# Editing a minibinder against a Flavobacterium SRPBCC domain-containing protein

Target, an SRPBCC domain-containing protein from Flavobacterium: MASTIRVSEIYPVPPAEVWQALTDVHCMKFWYFNLKEFRAEPGFTFEFYGGKDENMQYLHRCTVLEVIPNKLLTYSWLYVGFKGISEVSFELTATAQGTLLQLTHSGISSFEQENKDFDCSEFQAGWNYILRISLKQYLTA

Starting minibinder, 86 residues: QPFSFAFYYRRRVHSEFPFSAFFKLARKAVKRKRAGEKGSAGDNKKILKKARKELRRSLSKVKGLSDEEIERIVDIKASALRDVLQ

Predicted complex (target, then binder):
């Protein structure tokens, strides 16, 4: 099983609007996880709860690694209290149809010995929902 | 929705326009917030009431959600909107 997940989607809006959705906590409240604060600055660390349901919530801790405004956002991704660390990257490309977003989540196999909930298929299903349904609705409504 | 995303995904694949009214209100609220603008308490209350109604309408069509689950989702989304309208 590959330890890297890739999800792509096209949004009919300019890269700056997708970038705003990815980096403004007021936007994120409607499509993403509930972050208290976010700054697109290398070294900025943020935490949030997320999971399958209200009884299976995990505390995520992420540290921003790379920022190219309107183009690339990369942050690390780990679970407080568990071994392992992964990396999530959002890459934006302007197209004739709007913006192509390419998500890559690598290093997921580092989690597998800790919890079955961290299985690659769970991350794939989660990202498909978040990007293809949740963010798409937010940006195109 | 974090606790029912698989259920949302299945429903979304079969529906073209769930939640669009709510997301329109959400985007307007964010635009207002970024401009440093605040609505009156009365106007915000009306927006939230409308948002709750639209969310309930949309969620009632989603297979497999109990009334209790619907209200929890409505409360979470309406609270997010209230915080932004602020």
């Amino acid at each position: 099983m590959a330890s890297t997940i890739r999800v792509s989607e096209i949004y009919p809006v300019p890269p700056a609007e997708v970038w705003q959705a990815l980096t403004d906590v007021h936007c994120m409240k409607f499509w993403y996880f509930n972050l208290k604060e976010f700054r697109a600055e290398p070294g900025f660390t943020f935490e949030f709860y997320g999971g399958k349901d209200e009884n299976m919530q995990y505390l995520h801790r992420c540290t921003v690694l790379e920022v190219i405004p309107n183009k690339l956002l990369t942050y690390s991704w780990l679970y407080v209290g568990f071994k392992g660390i992964s990396e999530v990257s959002f890459e934006l490309t302007a197209t004739a149809q709007g913006t192509l977003l390419q998500l890559t989540h690598s290093g997921i196999s580092s989690f597998e010995q800790e919890n079955k909930d961290f299985d690659c298929s769970e991350f794939q299903a989660g990202w498909n929902y978040i990007l293809r349904i949740s963010l798409k609705q937010y940006l195109t409504a | 929705q974090p606790f029912s995303f698989a259920f949302y995904y299945r429903r979304r694949v079969h529906s073209e326009f769930p939640f669009s009214a709510f997301f329109k209100l959400a985007r307007k609220a964010v635009k207002r917030k970024r401009a440093g603008e605040k609505g009156s308490a009365g106007d915000n209350k009306k927006i939230l009431k409308k948002a709750r109604k639209e969310l309930r309408r949309s969620l009632s069509k989603v297979k497999g959600l109990s009334d209790e689950e619907i209200e929890r989702i409505v409360d979470i989304k309406a609270s997010a909107l209230r915080d932004v309208l602020q």

The starting site was largely helical. Target Phe30 lay among binder Phe22, Phe23, Ala26 and Val30 from helix 2 and Leu81 and Val84 from helix 4. Binder Arg27 hydrogen-bonded to the backbone of target Tyr138 and Ala141, while binder Phe5 and Tyr9 rested against target Tyr129. All structures and binding changes described here were computed, and none was measured.

## Round 1

With tyrosine in place of Phe23 and leucine in place of Val30, both in binder helix 2, the design ranked lower than the start. Phe23 had touched target Phe30, Gln137 and Tyr138, and Val30 had touched target His26, Cys27 and Phe30. The variant could not be placed reliably, so crowding by the larger side chains was only a guess.

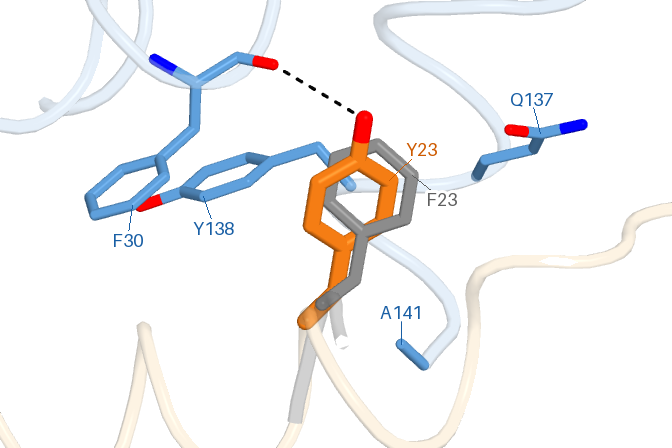
Tyrosine in place of binder Phe23 near target Phe30, Gln137 and Tyr138, with the old side chain gray, the new one orange and target residues blue. Throughout, dashed lines are the polar contacts of just the one model drawn; some don't hold up in repeat predictions, and the text doesn't count them.

## Round 2

The binder received aspartate in place of Pro2, glutamine in place of Pro18 and isoleucine in place of Leu81. The modelled interaction was essentially unchanged, and the start remained the running best. In the loops, Asp2 found no lasting partner and Gln18 settled against target Gln137. In helix 4, Ile81 met target Phe30 as leucine had, consistent with their similar hydrophobic bulk.

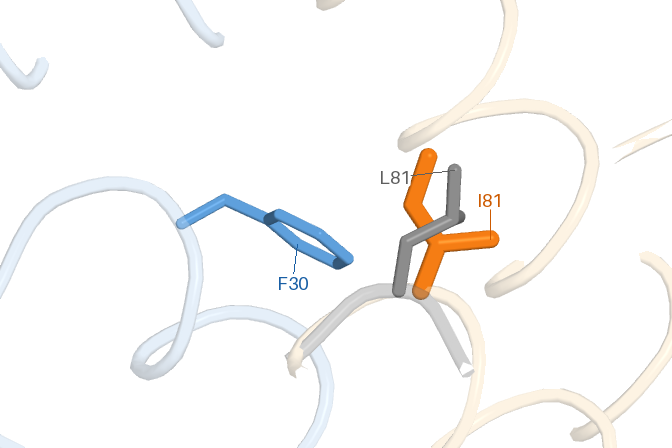
Isoleucine in place of binder Leu81, beside target Phe30.

## Round 3

Glycine in place of Tyr8, in binder helix 1, was predicted to stabilize the complex and was carried forward. Neither residue held a steady contact with the target. The binder shifted, however, bringing its Phe5 against target Phe33 and Ile130 and its Arg27 into a salt bridge with target Glu17. The benefit was probably indirect, with flexible glycine letting the neighbouring loop settle differently.

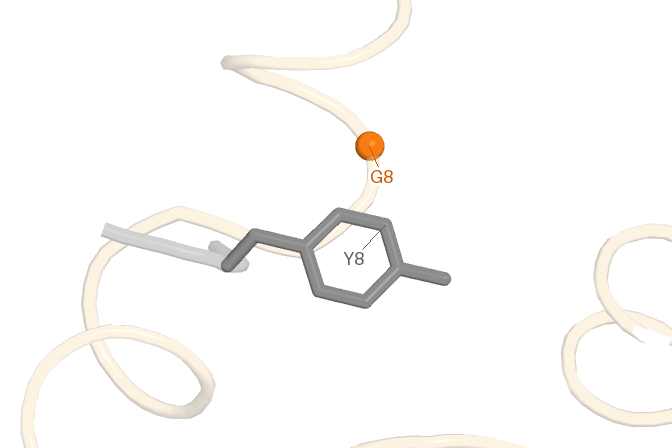
Glycine in place of binder Tyr8, with the old binder superimposed on the new pose.

## Round 4

The modelled interaction got much weaker with lysine in place of Phe3 and valine in place of Ala26. Phe3, in the binder's N-terminal loop, had nestled among target Phe33, Trp77, Phe123, Gly126 and Trp127, whereas Lys3 held no contact. Binder Val26 still met target Phe30 from helix 2. A charged side chain plausibly suited the aromatic patch poorly, though the valine may have contributed.

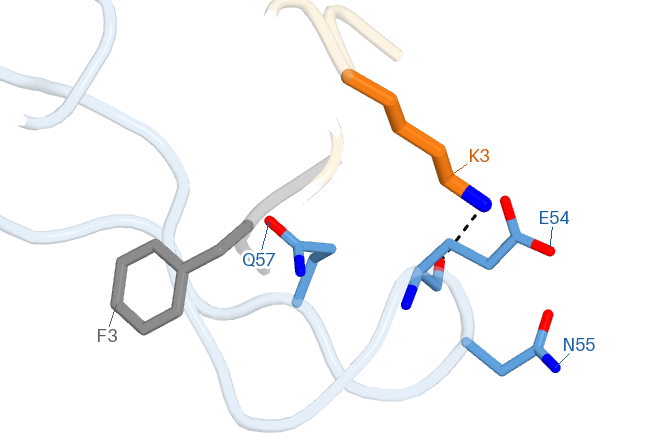
Lysine in place of binder Phe3, with target Glu54, Asn55 and Gln57 and the old binder superimposed on the new pose.

## Round 5

Tyrosine in place of Arg10, in binder helix 1, came with proline in place of Glu16, in the following loop. The design ranked far higher and became the running best. Neither charged residue had engaged the target steadily. Now Tyr10 lay against target Tyr129 and Ile133, and Pro16 also reached that isoleucine. In the shifted pose, binder Ser4 hydrogen-bonded to the backbone of target Gly51. Covering nonpolar surface with rings probably helped, but the credit could not be divided between the edits.

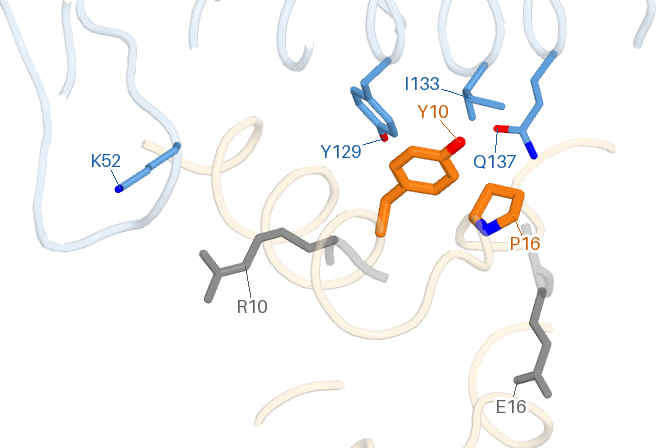
Tyrosine in place of binder Arg10 and proline in place of Glu16, with target Lys52, Tyr129, Ile133 and Gln137.

## Round 6

Leucine in place of Phe7, glutamine in place of Lys33 and serine in place of Leu81 were together predicted to destabilize the complex greatly. Binder Phe7 had lain against target Lys52, Ala125, Gly126 and Tyr129, Lys33 against target His26, and Leu81 against target Phe30. No dependable pose emerged. Each replacement was smaller, making lost packing a reasonable but unconfirmed explanation.

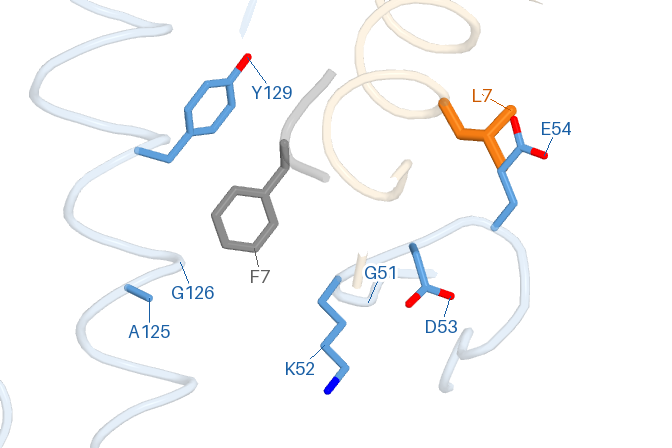
Leucine in place of binder Phe7, superimposed on the earlier pose near target Lys52, Ala125, Gly126 and Tyr129.

## Round 7

A binder with valine in place of Ala6, phenylalanine in place of Tyr10 and tyrosine in place of Phe23 ranked far lower than the running best. Val6 had no steady partner, and Phe10 kept target Tyr129 but lost Ile133. Tyr23 retained the old packing and added a hydrogen bond to the backbone of target Phe30. That bond evidently did not offset the other changes, including binder Phe3 leaving target Tyr129 and Ile130.

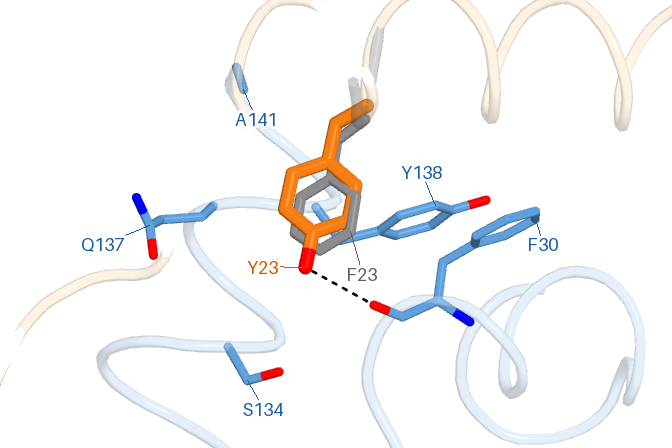
Tyrosine in place of binder Phe23, with target Phe30, Gln137, Tyr138 and Ala141.

## Round 8

On its own, leucine in place of binder Phe23 weakened the modelled interaction. Leucine kept target Gln137 and Tyr138 and reached Ala141, but lost Phe30. The pose moved, and binder Ser4 gave up its hydrogen bonds to target Gly51 and Gln57. The flat ring may have seated the binder in a way that a branched side chain could not.

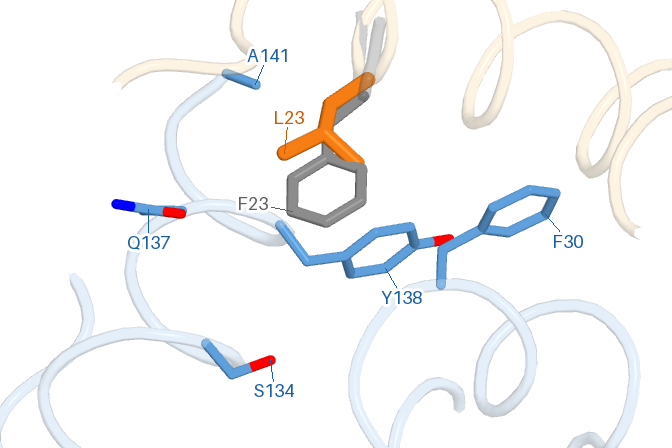
Leucine in place of binder Phe23, with target Phe30, Gln137, Tyr138 and Ala141.

## Round 9

Tyrosine in place of binder Phe3 ranked lower. Phenylalanine had packed against target Phe33, Tyr129 and Ile130, while tyrosine only grazed target Gly51. A hydroxyl is costly to bury without a partner, which may have kept the ring out of this hydrophobic patch.

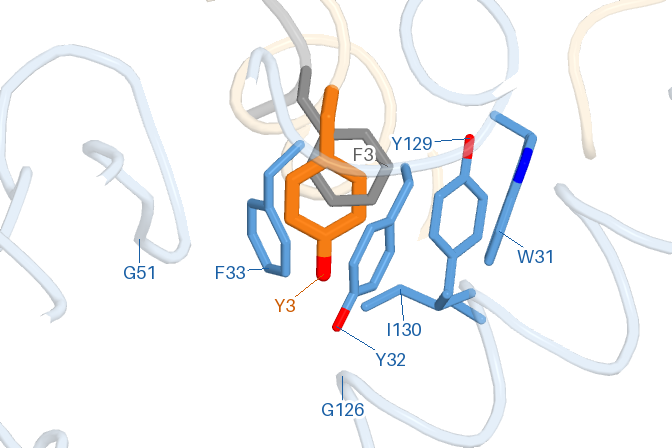
Tyrosine in place of binder Phe3, with target Phe33, Gly51, Tyr129 and Ile130.

## Round 10

Binder helix 2 took tyrosine in place of Phe22 and leucine in place of Lys24, and the modelled interaction became much weaker. Local contacts did not explain this: position 22 still met target Phe30, and position 24 still skimmed target Ala141. The pose shifted, though, separating binder Phe3 from target Tyr129 and breaking the bond from binder Ser4 to target Gly51.

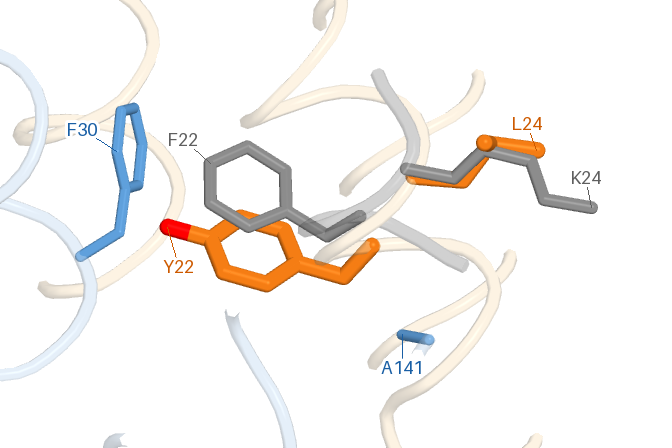
Tyrosine in place of binder Phe22 and leucine in place of Lys24, with target Phe30 and Ala141.

## Round 11

Tyrosine in place of Phe3, glutamine in place of Ala6 and lysine in place of Ser20 were predicted to stabilize the complex, and all three entered the running best. Binder Ala6 had only brushed target Tyr129. Gln6 hydrogen-bonded to target Tyr79 and the backbone of Asp117, packed against target Asp117, Phe118 and Phe123, and paired its backbone with target Gly51. In helix 2, Lys20 rested on target Ala141, which serine had scarcely reached.

Binder Tyr3 again left the hydrophobic patch, but in this new pose binder Phe5 gained a backbone hydrogen bond with target Lys52. Since Tyr3 alone had ranked lower, its companions seemed to compensate. Glutamine's long, polar side chain was the likelier contributor, although it was not tested alone.

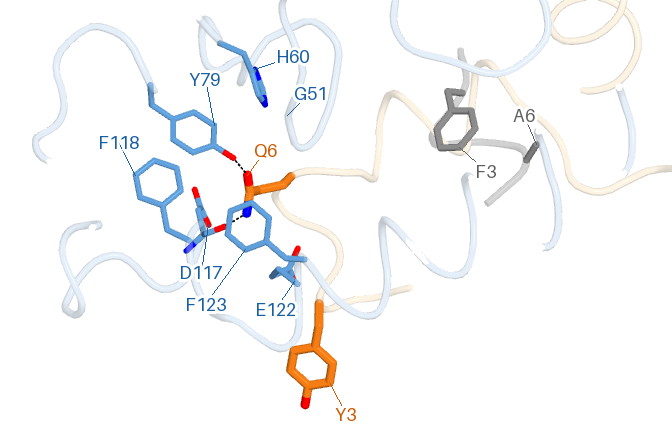
Glutamine in place of binder Ala6 and tyrosine in place of Phe3, with target Gly51, Tyr79, Asp117 and Phe123 and the old binder superimposed on the new pose.

## Round 12

With asparagine in place of Pro2 and leucine in place of Phe23, the binder ranked far lower. Position 2 had no steady contact before or after, and Leu23 touched target Gln137, Tyr138 and Ala141 just as phenylalanine had. These contacts offered no explanation. Farther away, binder Gly8 lost its backbone bond to target Gly51, and binder Arg12 its salt bridge with target Glu54.

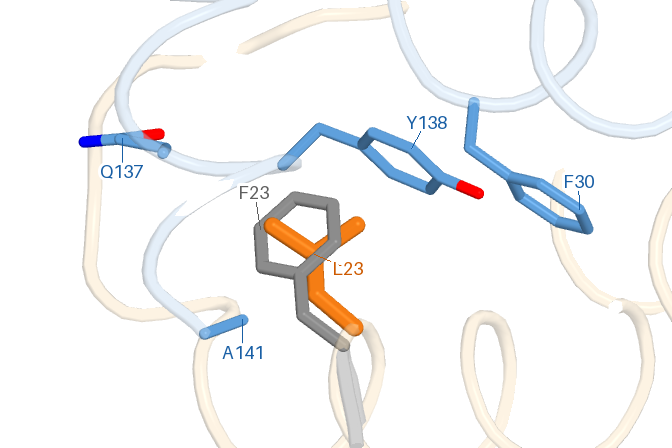
Leucine in place of binder Phe23, beside target Phe30, Gln137, Tyr138 and Ala141.

## Round 13

Tyrosine in place of Pro16 and methionine in place of Pro18 made the modelled interaction much weaker. Binder Pro16 had leaned on target Tyr129 and hydrogen-bonded through its backbone to target Gln137, and Tyr16 did neither. Position 18 stayed at the fringe of that glutamine. Proline restricts backbone motion, so removing both may have loosened this loop.

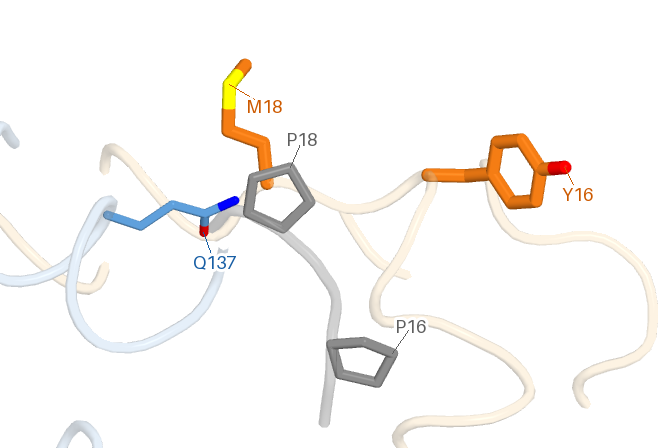
Tyrosine in place of binder Pro16 and methionine in place of Pro18, near target Gln137, with the old binder superimposed on the new pose.

## Round 14

Tryptophan in place of Arg11, in binder helix 1, was predicted to destabilize the complex markedly. Both side chains lay against target Tyr129, but the binder moved and its Phe5 lost hydrogen bonds to target Lys52 and Glu122 and packing with Asp117. Accommodating the bulky, rigid indole may have displaced the N-terminal loop.

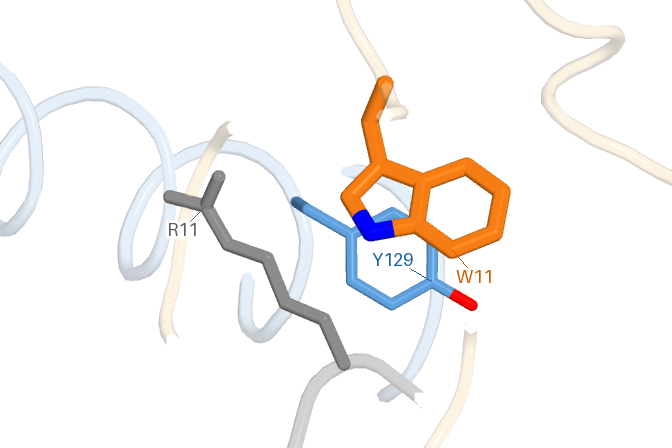
Tryptophan in place of binder Arg11, beside target Tyr129, with the old binder superimposed on the new pose.

## Round 15

The edits were tyrosine in place of Phe17 and tryptophan in place of Arg27, and the design ranked far lower. Binder loop position 17 was marginal to the interface with either ring. Arg27 had hydrogen-bonded to the backbone of target Tyr138 and Ala141, whereas Trp27 merely brushed target Glu17 and Tyr138. The lost bonds were a plausible cause, though this pair could not establish it.

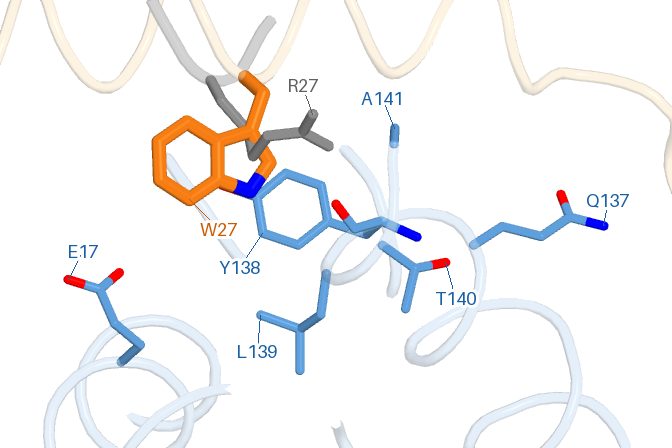
Tryptophan in place of binder Arg27, with target Glu17, Tyr138 and Ala141.

## Round 16

Leucine in place of binder Phe23, now alone on the current running best, greatly weakened the modelled interaction. The leucine was therefore enough to produce a drop like that of round 12. It kept target Gln137, Tyr138 and Ala141, while binder Gln6 lost its bond to target Gly51 and its packing with target Phe118. Here Phe23 had no packing with target Phe30 to lose, so overall seating fitted the leucine results better than that one contact did.

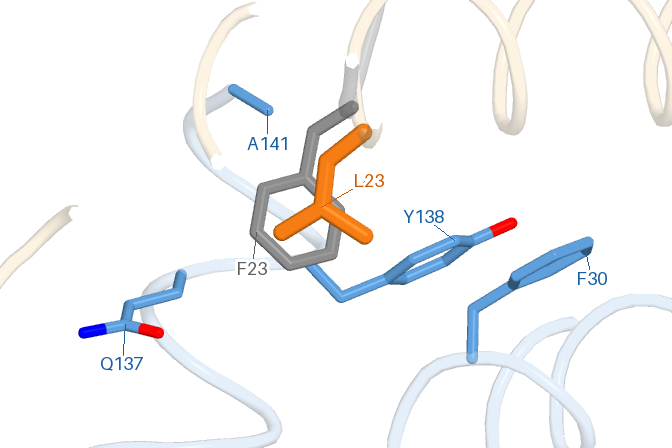
Leucine in place of binder Phe23, among target Phe30, Gln137, Tyr138 and Ala141.

## Round 17

Tyrosine in place of binder Arg27 was predicted to destabilize the complex severely. Like tryptophan, it only grazed target Glu17 and Tyr138, and the hydrogen bonds to the target's backbone vanished. Binder Phe5 also lost contacts as the pose shifted. Arginine's reach and multiple hydrogen-bond donors probably suited the exposed backbone oxygens at the end of the target's helix better than either ring.

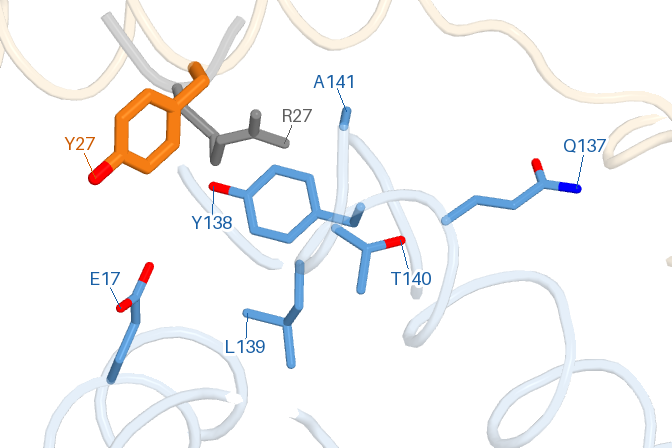
Tyrosine in place of binder Arg27, with target Glu17, Tyr138 and Ala141.

## The overall best and what the target wants

The design from round 11 was the overall best and ranked far higher than the start. It carried Gly8 from round 3, Tyr10 and Pro16 from round 5, and Tyr3, Gln6 and Lys20 from round 11.

Final sequence: QPYSFQFGYYRRVHSPFPFKAFFKLARKAVKRKRAGEKGSAGDNKKILKKARKELRRSLSKVKGLSDEEIERIVDIKASALRDVLQ

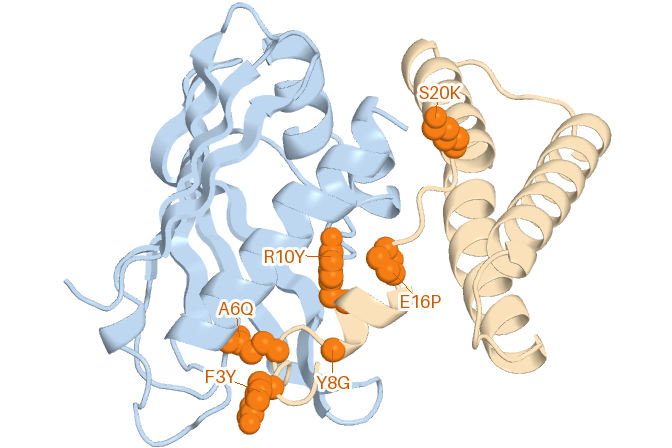
The whole final complex, with the target pale blue, the binder pale orange and side chains that differ from the start as orange spheres.

The predictions favored a binder that gripped neighbouring regions with different chemistry. In the confidently modelled final interface, hydrophobic binder Phe22, Ala26, Val30, Ala80, Leu81 and Val84 surrounded target Phe30. At the target's C-terminal end, single edits supported phenylalanine at binder position 23 for packing and arginine at 27 for hydrogen bonds to the backbone.

Toward the binder's N terminus, the predictions favored glycine at 8 and, on evidence from combined edits, a polar amide at 6, tyrosine at 10 and proline at 16. The backbone of binder residues 5, 6, 8 and 9 paired with target Gly51 and Lys52. Binder Phe7 and Tyr10 covered target Phe33 and Ile130, keeping aromatic rings on the patch that binder Phe3 had left.

The edits to avoid, by these predictions, were leucine at binder position 23, an aromatic ring at 27, tryptophan at 11, and a more polar residue at 3 without compensating changes. Combinations that added a hydroxyl at 22 or 23, or removed both prolines at 16 and 18, were also disfavored. Keeping an edited residue's own contacts was often not enough when the binder's N-terminal segment lost some of its hold.